User: What surface does this nanobody cover on its target, a DUF503 domain-containing protein from an Acidimicrobiia bacterium?

Target: MAALILDVRLPGCRSLKDKRSVLRPILERLQHRFEVSVAEVDHQDLWQRAGLGVAAVSSSTAVLERLLDDVERYVWAQADIEVIEARRRWLEAD

Starting nanobody: DVQLVESGGGLVQPGGSLRLSCAASESIFSNFYWAWYRQGPGEQRELVAVIGTLGLTKYADSVKGRFTISRDNAKNMVYLLMSNLRPEDTAVYYCNRYMGEPWGQGTQVTVSS

Backbone model:
């Protein structure tokens, strides 16, 4: 299994309500387009910052790498957020 | 602490080329998005180019088609290849993590006929 943590900025947000309005559609589209679980996992109290957590499972490391690459590209392309860091964590089943 | 060393600047004629280098002392260099910024005399620092972890790039409209940002994760290096330089490209150029601090000393680029 694998996880992708995206540290993002939301420069147009002026409240937590604005932040939720920007993030909610993005998280929903990620779930609908990709075989992943997603959530905001850090910086929940900051208007202009979010940590997005993405998790996926597969028997193939290559499938996971491709899937996480596709998710990162999708988030990169969104006009209302700016990706500043991407980290990957891998956990292998024994 | 991040330490940033920019180099490769100089005096060049209009239409010329330069390649800027940035050495970053960053233990998780490969996790970050990296960027080049520039600051002209009496101006605010502005974003020139960004490169993400997957190699995707964005450029300011004023430099699109002329500048190319790249990165070498094995060497912790970021580069900016500048082609077809114009006098308005004259500035001190800085590298940093995208949206990051602190700043290095920068490298001066002067384009003059």
């Amino acid at each position: 299994m694998a996880a992708l943590i995206l540290d993002v900025r939301l420069p147009g947000c002026r409240s937590l309500k604005d932040k939720r309005s920007v993030l909610r559609p993005i998280l929903e589209r990620l779930q609908h387009r990709f075989e992943v679980s997603v959530a905001e996992v850090d910086h929940q109290d900051l208007w202009q910052r979010a940590g997005l957590g993405v998790a996926a499972v597969s028997s193939s490391t290559a499938v996971l790498e491709r899937l996480l690459d596709d998710v990162e590209r999708y988030v990169w392309a969104q006009a209302d957020i700016e990706v500043i860091e991407a980290r990957r964590r891998w956990l292998e089943a024994d | 602490d991040v330490q940033l060393v920019e180099s490769g600047g100089g005096l060049v004629q209009p239409g010329g080329s330069l390649r800027l280098s940035c050495a970053a002392s960053e233990s998780i260099f490969s996790n970050f998005y990296w960027a080049w910024y520039r600051q002209g005399p009496g101006e605010q620092r502005e974003l020139v180019a960004v490169i993400g972890t997957l190699g995707l790039t964005k450029y300011a409209d004023s430099v699109k088609g002329r500048f190319t940002i790249s990165r070498d994760n094995a060497k912790n290096m970021v580069y900016l290849l500048m082609s077809n330089l114009r006098p308005e490209d004259t500035a001190v150029y800085y590298c940093n993590r995208y949206m990051g601090e602190p700043w290095g000393q920068g490298t001066q680029v002067t384009v003059s006929s």

Advisor: The modelled site spans a helical face, with target residues Asp69, Glu72, Arg73, Trp76 and Ala77, and neighboring strands carrying Arg9, Arg49 and Glu82 through Arg88. Every structure and binding outcome here is computed, and none is measured. Numbering runs sequentially along each chain, without an antibody scheme.

User: What does Tyr33Gln do in the nanobody's CDR1?

Advisor: It is predicted to diminish binding. Neither the starting design nor this variant settles into a reliable pose, so contacts cannot explain the loss. The starting design remains the current lead.

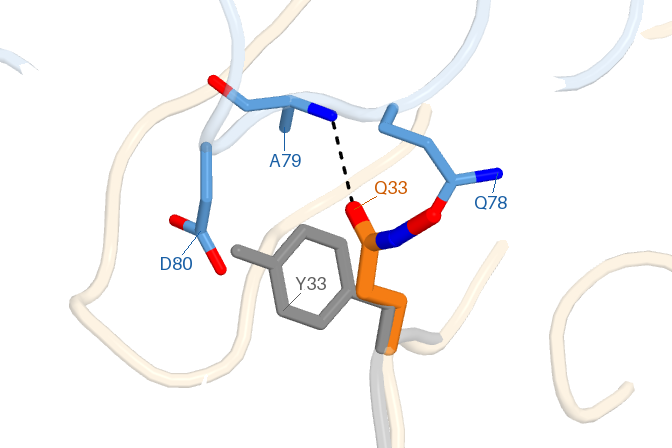
Tyr33Gln near target Gln78, Ala79 and Asp80, with the old binder laid onto the new pose; in close-ups the old side chain is gray, the new one orange and target residues blue. Throughout, dashed lines are the polar contacts of just the one model drawn; the text goes by what most predictions agree on, which may be fewer bonds.

User: And Tyr33Lys?

Advisor: This too is expected to reduce affinity, and the placement stays uncertain. Tyrosine is kept. Both replacements remove an aromatic ring, which hints that the ring is useful.

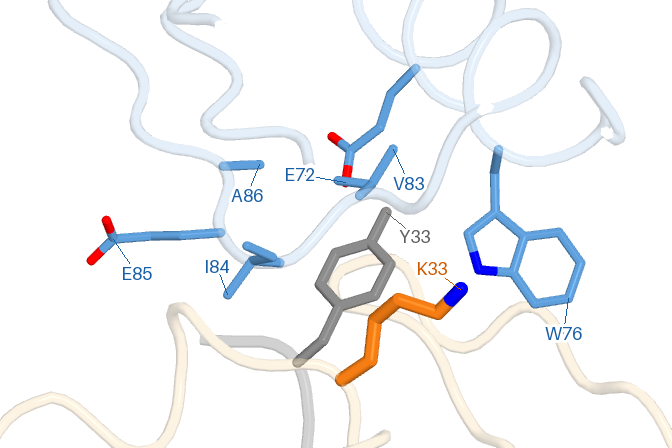
Tyr33Lys with target Glu72, Trp76 and Val83 through Ala86.

User: What about Leu56Ile + Tyr98Arg, in CDR2 and CDR3?

Advisor: The pair is predicted to boost binding greatly and becomes the current lead. A well-defined pose emerges, with Ile56 against target Trp76. Arg98 packs and forms a salt bridge with target Glu82, hydrogen-bonds to the backbone of target Val83, and uses its own backbone to bond with target Arg9. A long, positive side chain plausibly suits this acidic spot, though the two mutations share the credit.

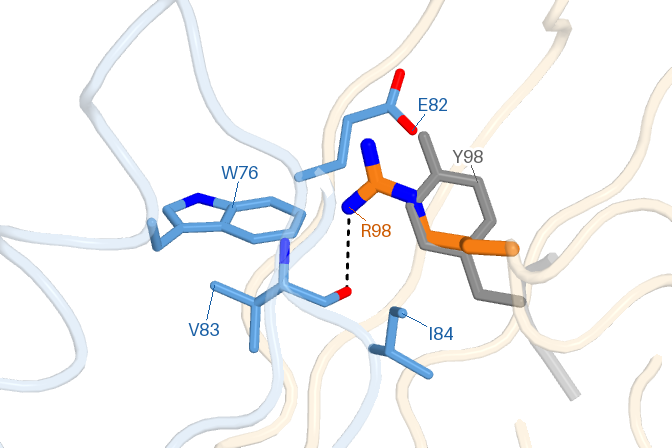
Tyr98Arg with target Trp76, Glu82, Val83 and Ile84.

User: How does Ile56Val + Arg98Pro compare?

Advisor: Affinity is expected to drop sharply, so the current lead stands. The pose that held Ile56 on target Trp76 and Arg98 on Glu82 is no longer dependable. Proline cannot form a salt bridge and constrains the loop, but the shorter valine may also contribute.

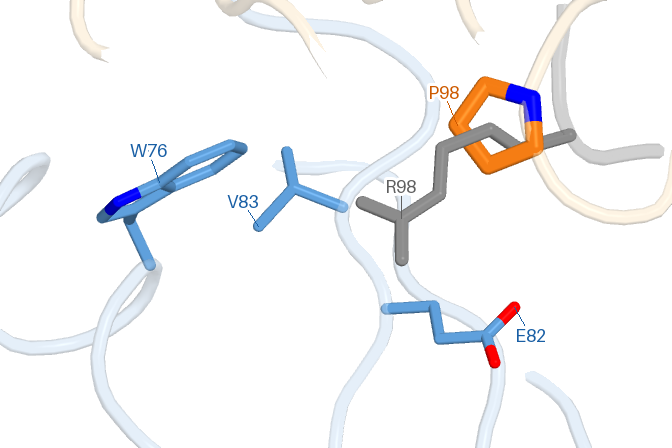
Arg98Pro with target Trp76, Glu82 and Val83.

User: What happens with Lys58Phe in CDR2?

Advisor: It is predicted to diminish binding severely and is dropped. Lys58 lies against target Trp76 and hydrogen-bonds to its backbone, whereas phenylalanine only grazes that residue. Lysine probably fits because it combines a flexible hydrocarbon stem with a hydrogen-bond donor at the tip.

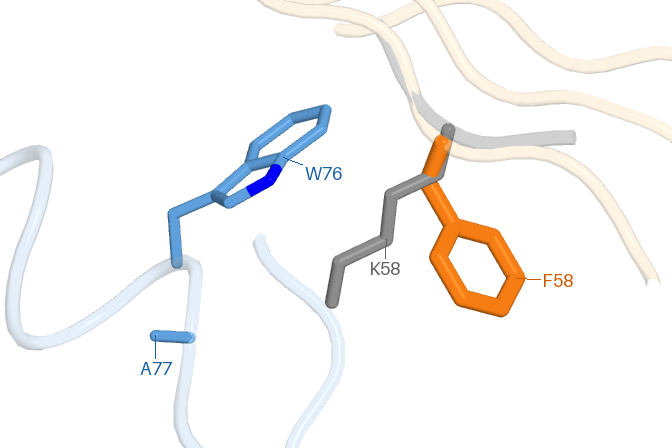
Lys58Phe with target Trp76 and Ala77.

User: And Met99Phe in CDR3?

Advisor: The variant is expected to reduce affinity, so methionine stays. Met99 rests on target Ile84, and phenylalanine extends that contact to target Arg9 and Glu82. However, binder Phe32 loses its packing on Ile84, and binder Arg98 loses its salt bridge. The ring seems to gain its contacts at its neighbors' expense.

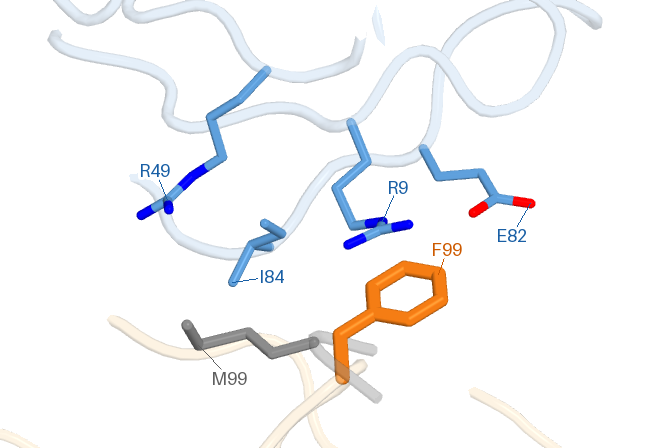
Met99Phe with target Arg9, Arg49, Glu82 and Ile84.

User: What does Thr57Phe do in CDR2?

Advisor: A large loss of binding is predicted, and the mutation is rejected. Thr57 only brushes target Trp76, yet with phenylalanine the whole pose becomes uncertain. That faint contact explains little, although a bulky ring might disturb the loop between binder residues 56 and 58.

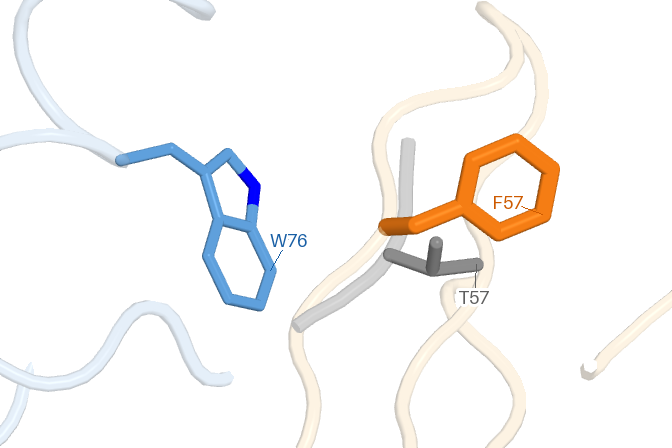
Thr57Phe with target Trp76.

User: What about Ile56Asp?

Advisor: It is expected to enhance affinity, and this variant becomes the current lead. Isoleucine packs only on target Trp76. Aspartate keeps that contact and adds both packing and a salt bridge with target Arg73. Pairing with this positive charge on the helix is the likely benefit.

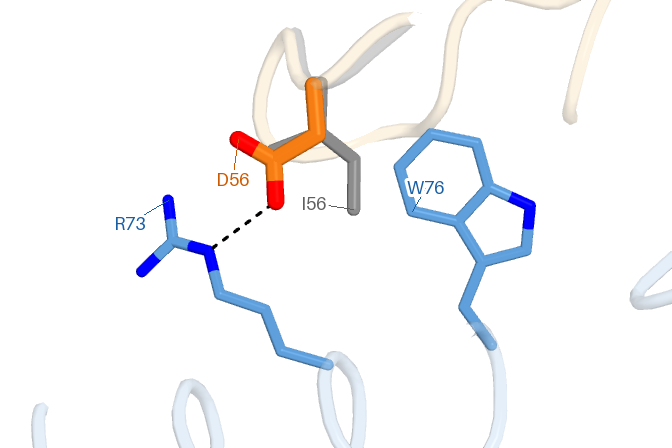
Ile56Asp with target Arg73 and Trp76.

User: And Gly55Asp, next door?

Advisor: Predicted binding is essentially unchanged, so glycine stays. Neither residue makes a lasting contact with the target, and the added charge apparently finds no partner.

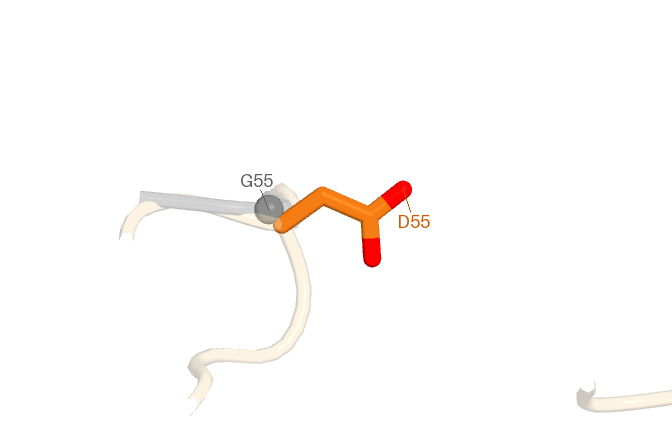
Gly55Asp, with no target residue close enough to be drawn.

User: How does Met99Asn fare?

Advisor: It is expected to leave affinity about level and is not carried forward. Asparagine sits against target Ile84, as methionine does. Taken with the phenylalanine variant, this suggests the position tolerates polarity more readily than a bulky ring.

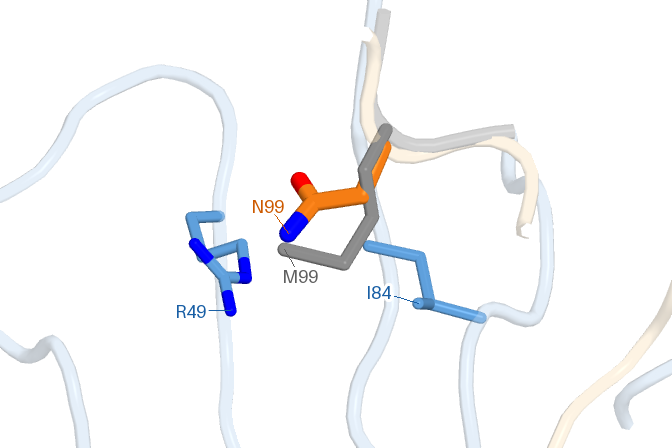
Met99Asn with target Arg49 and Ile84.

User: What about Leu54Tyr + Thr57Leu, both in CDR2?

Advisor: Together they are predicted to diminish binding drastically, and neither is kept. In the current lead, Leu54 lies across target Asp69, Glu72 and Arg73, while Thr57 skims Trp76. The variant has no trustworthy pose. Both side chains grow, so crowding is plausible, but either could be responsible.

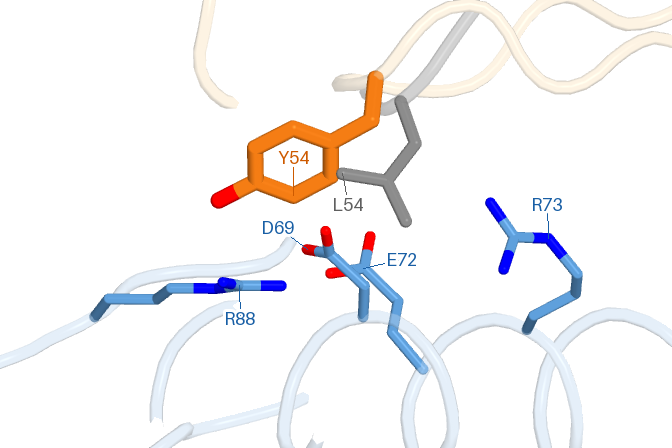
Leu54Tyr with target Asp69, Glu72, Arg73 and Arg88.

User: And Ile28Ser + Asp56Leu, in CDR1 and CDR2?

Advisor: Little change in affinity is expected, and the current lead holds. Leu56 still packs on target Arg73 and Trp76 but gives up the salt bridge. Ser28, like isoleucine, hardly reaches target Glu85, while binder Asn31 gains contact with target Arg87. A gain in one loop may offset a loss in the other, though this variant cannot separate them.

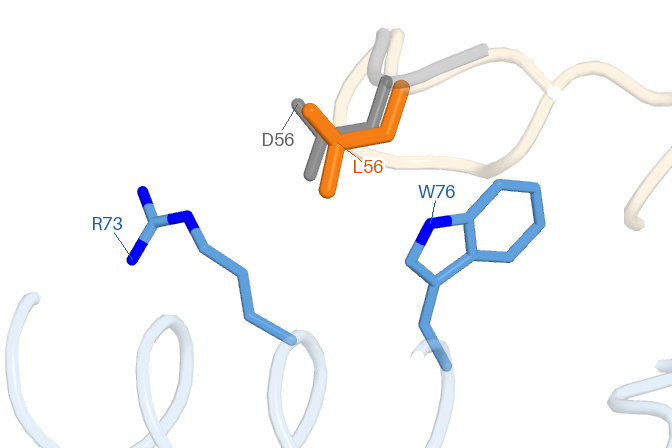
Asp56Leu with target Arg73 and Trp76.

User: What does Asn31Ala + Thr57Ala do?

Advisor: Binding is predicted to stay much the same, so neither mutation is adopted. Like asparagine, Ala31 packs on target Glu85 and forms a backbone-to-backbone hydrogen bond with target Ala86, a bond that needs no particular side chain. Ala57 stays at the fringe of target Trp76, consistent with small residues fitting there.

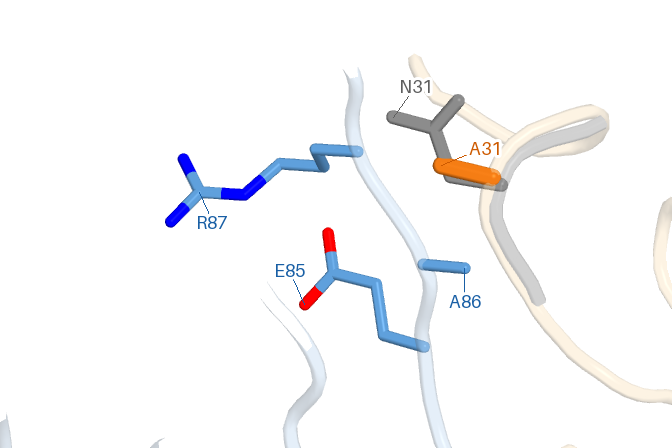
Asn31Ala with target Glu85, Ala86 and Arg87.

User: What about Leu54Lys?

Advisor: It is expected to reduce affinity, so leucine remains. Lysine forms a salt bridge with target Asp69, but loses leucine's packing on Glu72 and Arg73 and brings its positive charge near target Arg88. Binder Asp56 also stops packing on Arg73. Lost packing and charge repulsion probably outweigh the new ion pair.

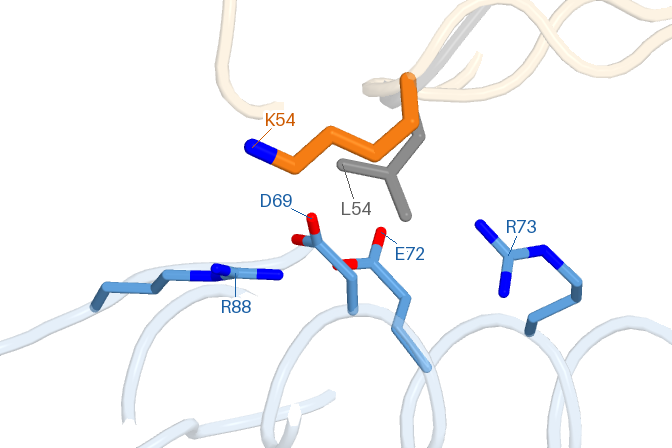
Leu54Lys with target Asp69, Glu72, Arg73 and Arg88.

User: And Asp56Glu?

Advisor: No real shift in binding is predicted, and aspartate is retained. Glutamate makes the same salt bridge with target Arg73 and the same packing on Arg73 and Trp76. Either length of acidic side chain appears to serve.

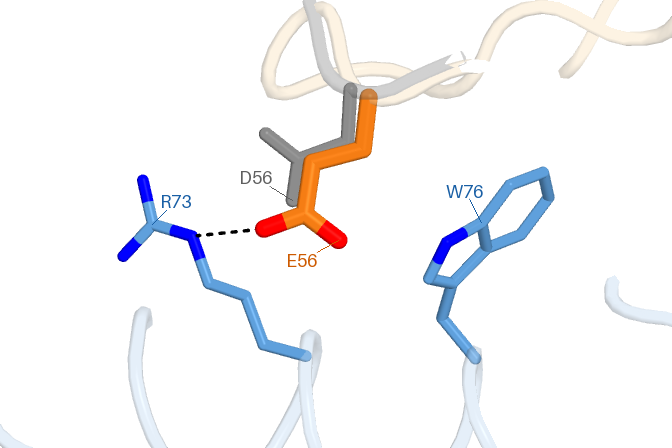
Asp56Glu with target Arg73 and Trp76.

User: How does Ile28Asn do?

Advisor: It is predicted to boost binding, making this variant the current lead. Residue 28 has only a glancing contact with target Glu85 before and after, but binder Asn31 now packs on target Arg87, as in the Ser28 variant. The benefit may be indirect, with a smaller polar residue letting CDR1 settle against the strand.

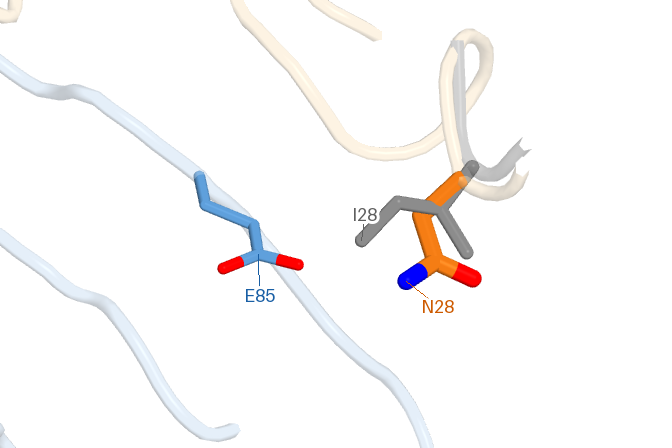
Ile28Asn with target Glu85.

User: What about Asn28Asp + Phe32Thr in CDR1?

Advisor: Expected affinity hardly moves, so the current lead is unchanged. Asp28 gains a salt bridge with target Arg87 but sits near the like charge of Glu85. Thr32 keeps only a trace of phenylalanine's packing on target Ile84 and Glu85, and binder Asn31 shifts its packing from Glu85 to Ala86. These gains and losses may cancel.

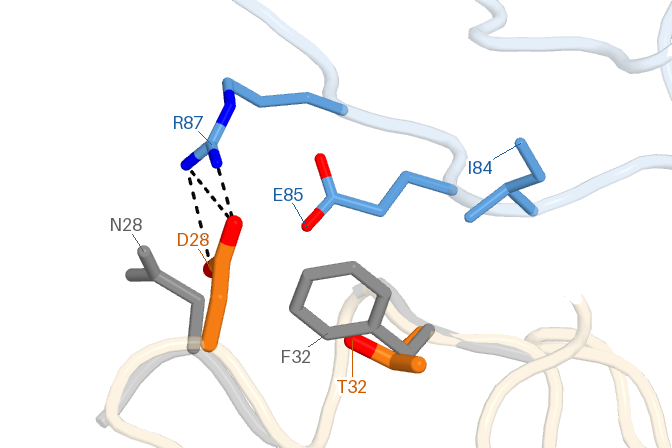
Asn28Asp + Phe32Thr with target Ile84, Glu85 and Arg87.

User: And Val50Phe in CDR2?

Advisor: It is predicted to diminish binding, and valine stays. Both residues pack on target Trp76, so the contacts offer no clear cause. The larger ring may fit poorly beside the tryptophan.

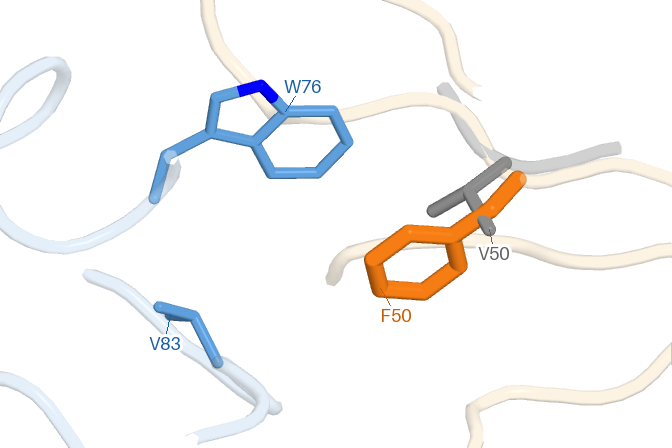
Val50Phe with target Trp76 and Val83.

User: Which design is best overall, and what does this target want from a binder?

Advisor: The best carries Ile28Asn + Leu56Asp + Tyr98Arg. It has a confidently modelled interface and is predicted to bind far better than the starting nanobody.

Final nanobody: DVQLVESGGGLVQPGGSLRLSCAASESNFSNFYWAWYRQGPGEQRELVAVIGTLGDTKYADSVKGRFTISRDNAKNMVYLLMSNLRPEDTAVYYCNRRMGEPWGQGTQVTVSS

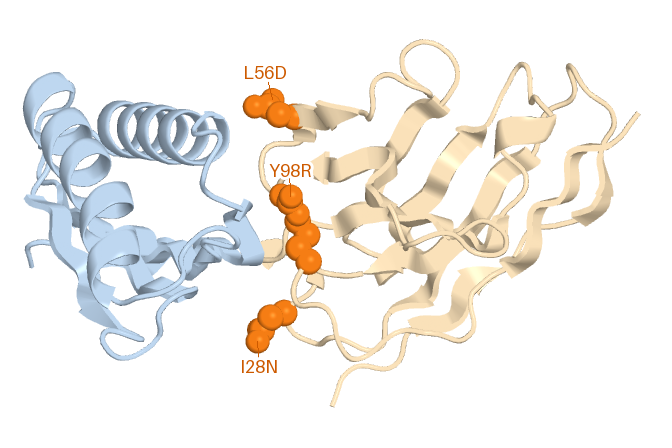
The whole final complex, with the target pale blue, the binder pale orange and side chains that differ from the start as orange spheres.

The predictions favor a binder that surrounds target Trp76 while pairing with the neighboring strand. Binder Tyr33 does both: it packs on target Glu72, Trp76, Val83 and Ile84, hydrogen-bonds to Glu72, and pairs backbones with Ile84.

On the helix, they favor a compact Val50 and a hydrogen-bonding Lys58 against target Trp76, an acidic residue at 56 facing target Arg73, and leucine at 54 across target Asp69, Glu72 and Arg73. Binder Thr53 adds a hydrogen bond to Glu72.

Along the strands, they favor Arg98 beside target Glu82 and Arg9, although its salt bridge is absent from the final model. Binder Phe32 and Met99 cover target Ile84, with asparagine tolerated at 99. Binder residue 31 pairs backbones with target Ala86, and asparagine is preferred to isoleucine at 28.

They disfavor phenylalanine at binder positions 50, 57, 58 and 99, lysine at 54, and glutamine or lysine at 33. Proline at 98 and tyrosine at 54 are also suspect, though each appears only alongside another mutation. An added contact or salt bridge seems to pay off only when the surrounding packing survives.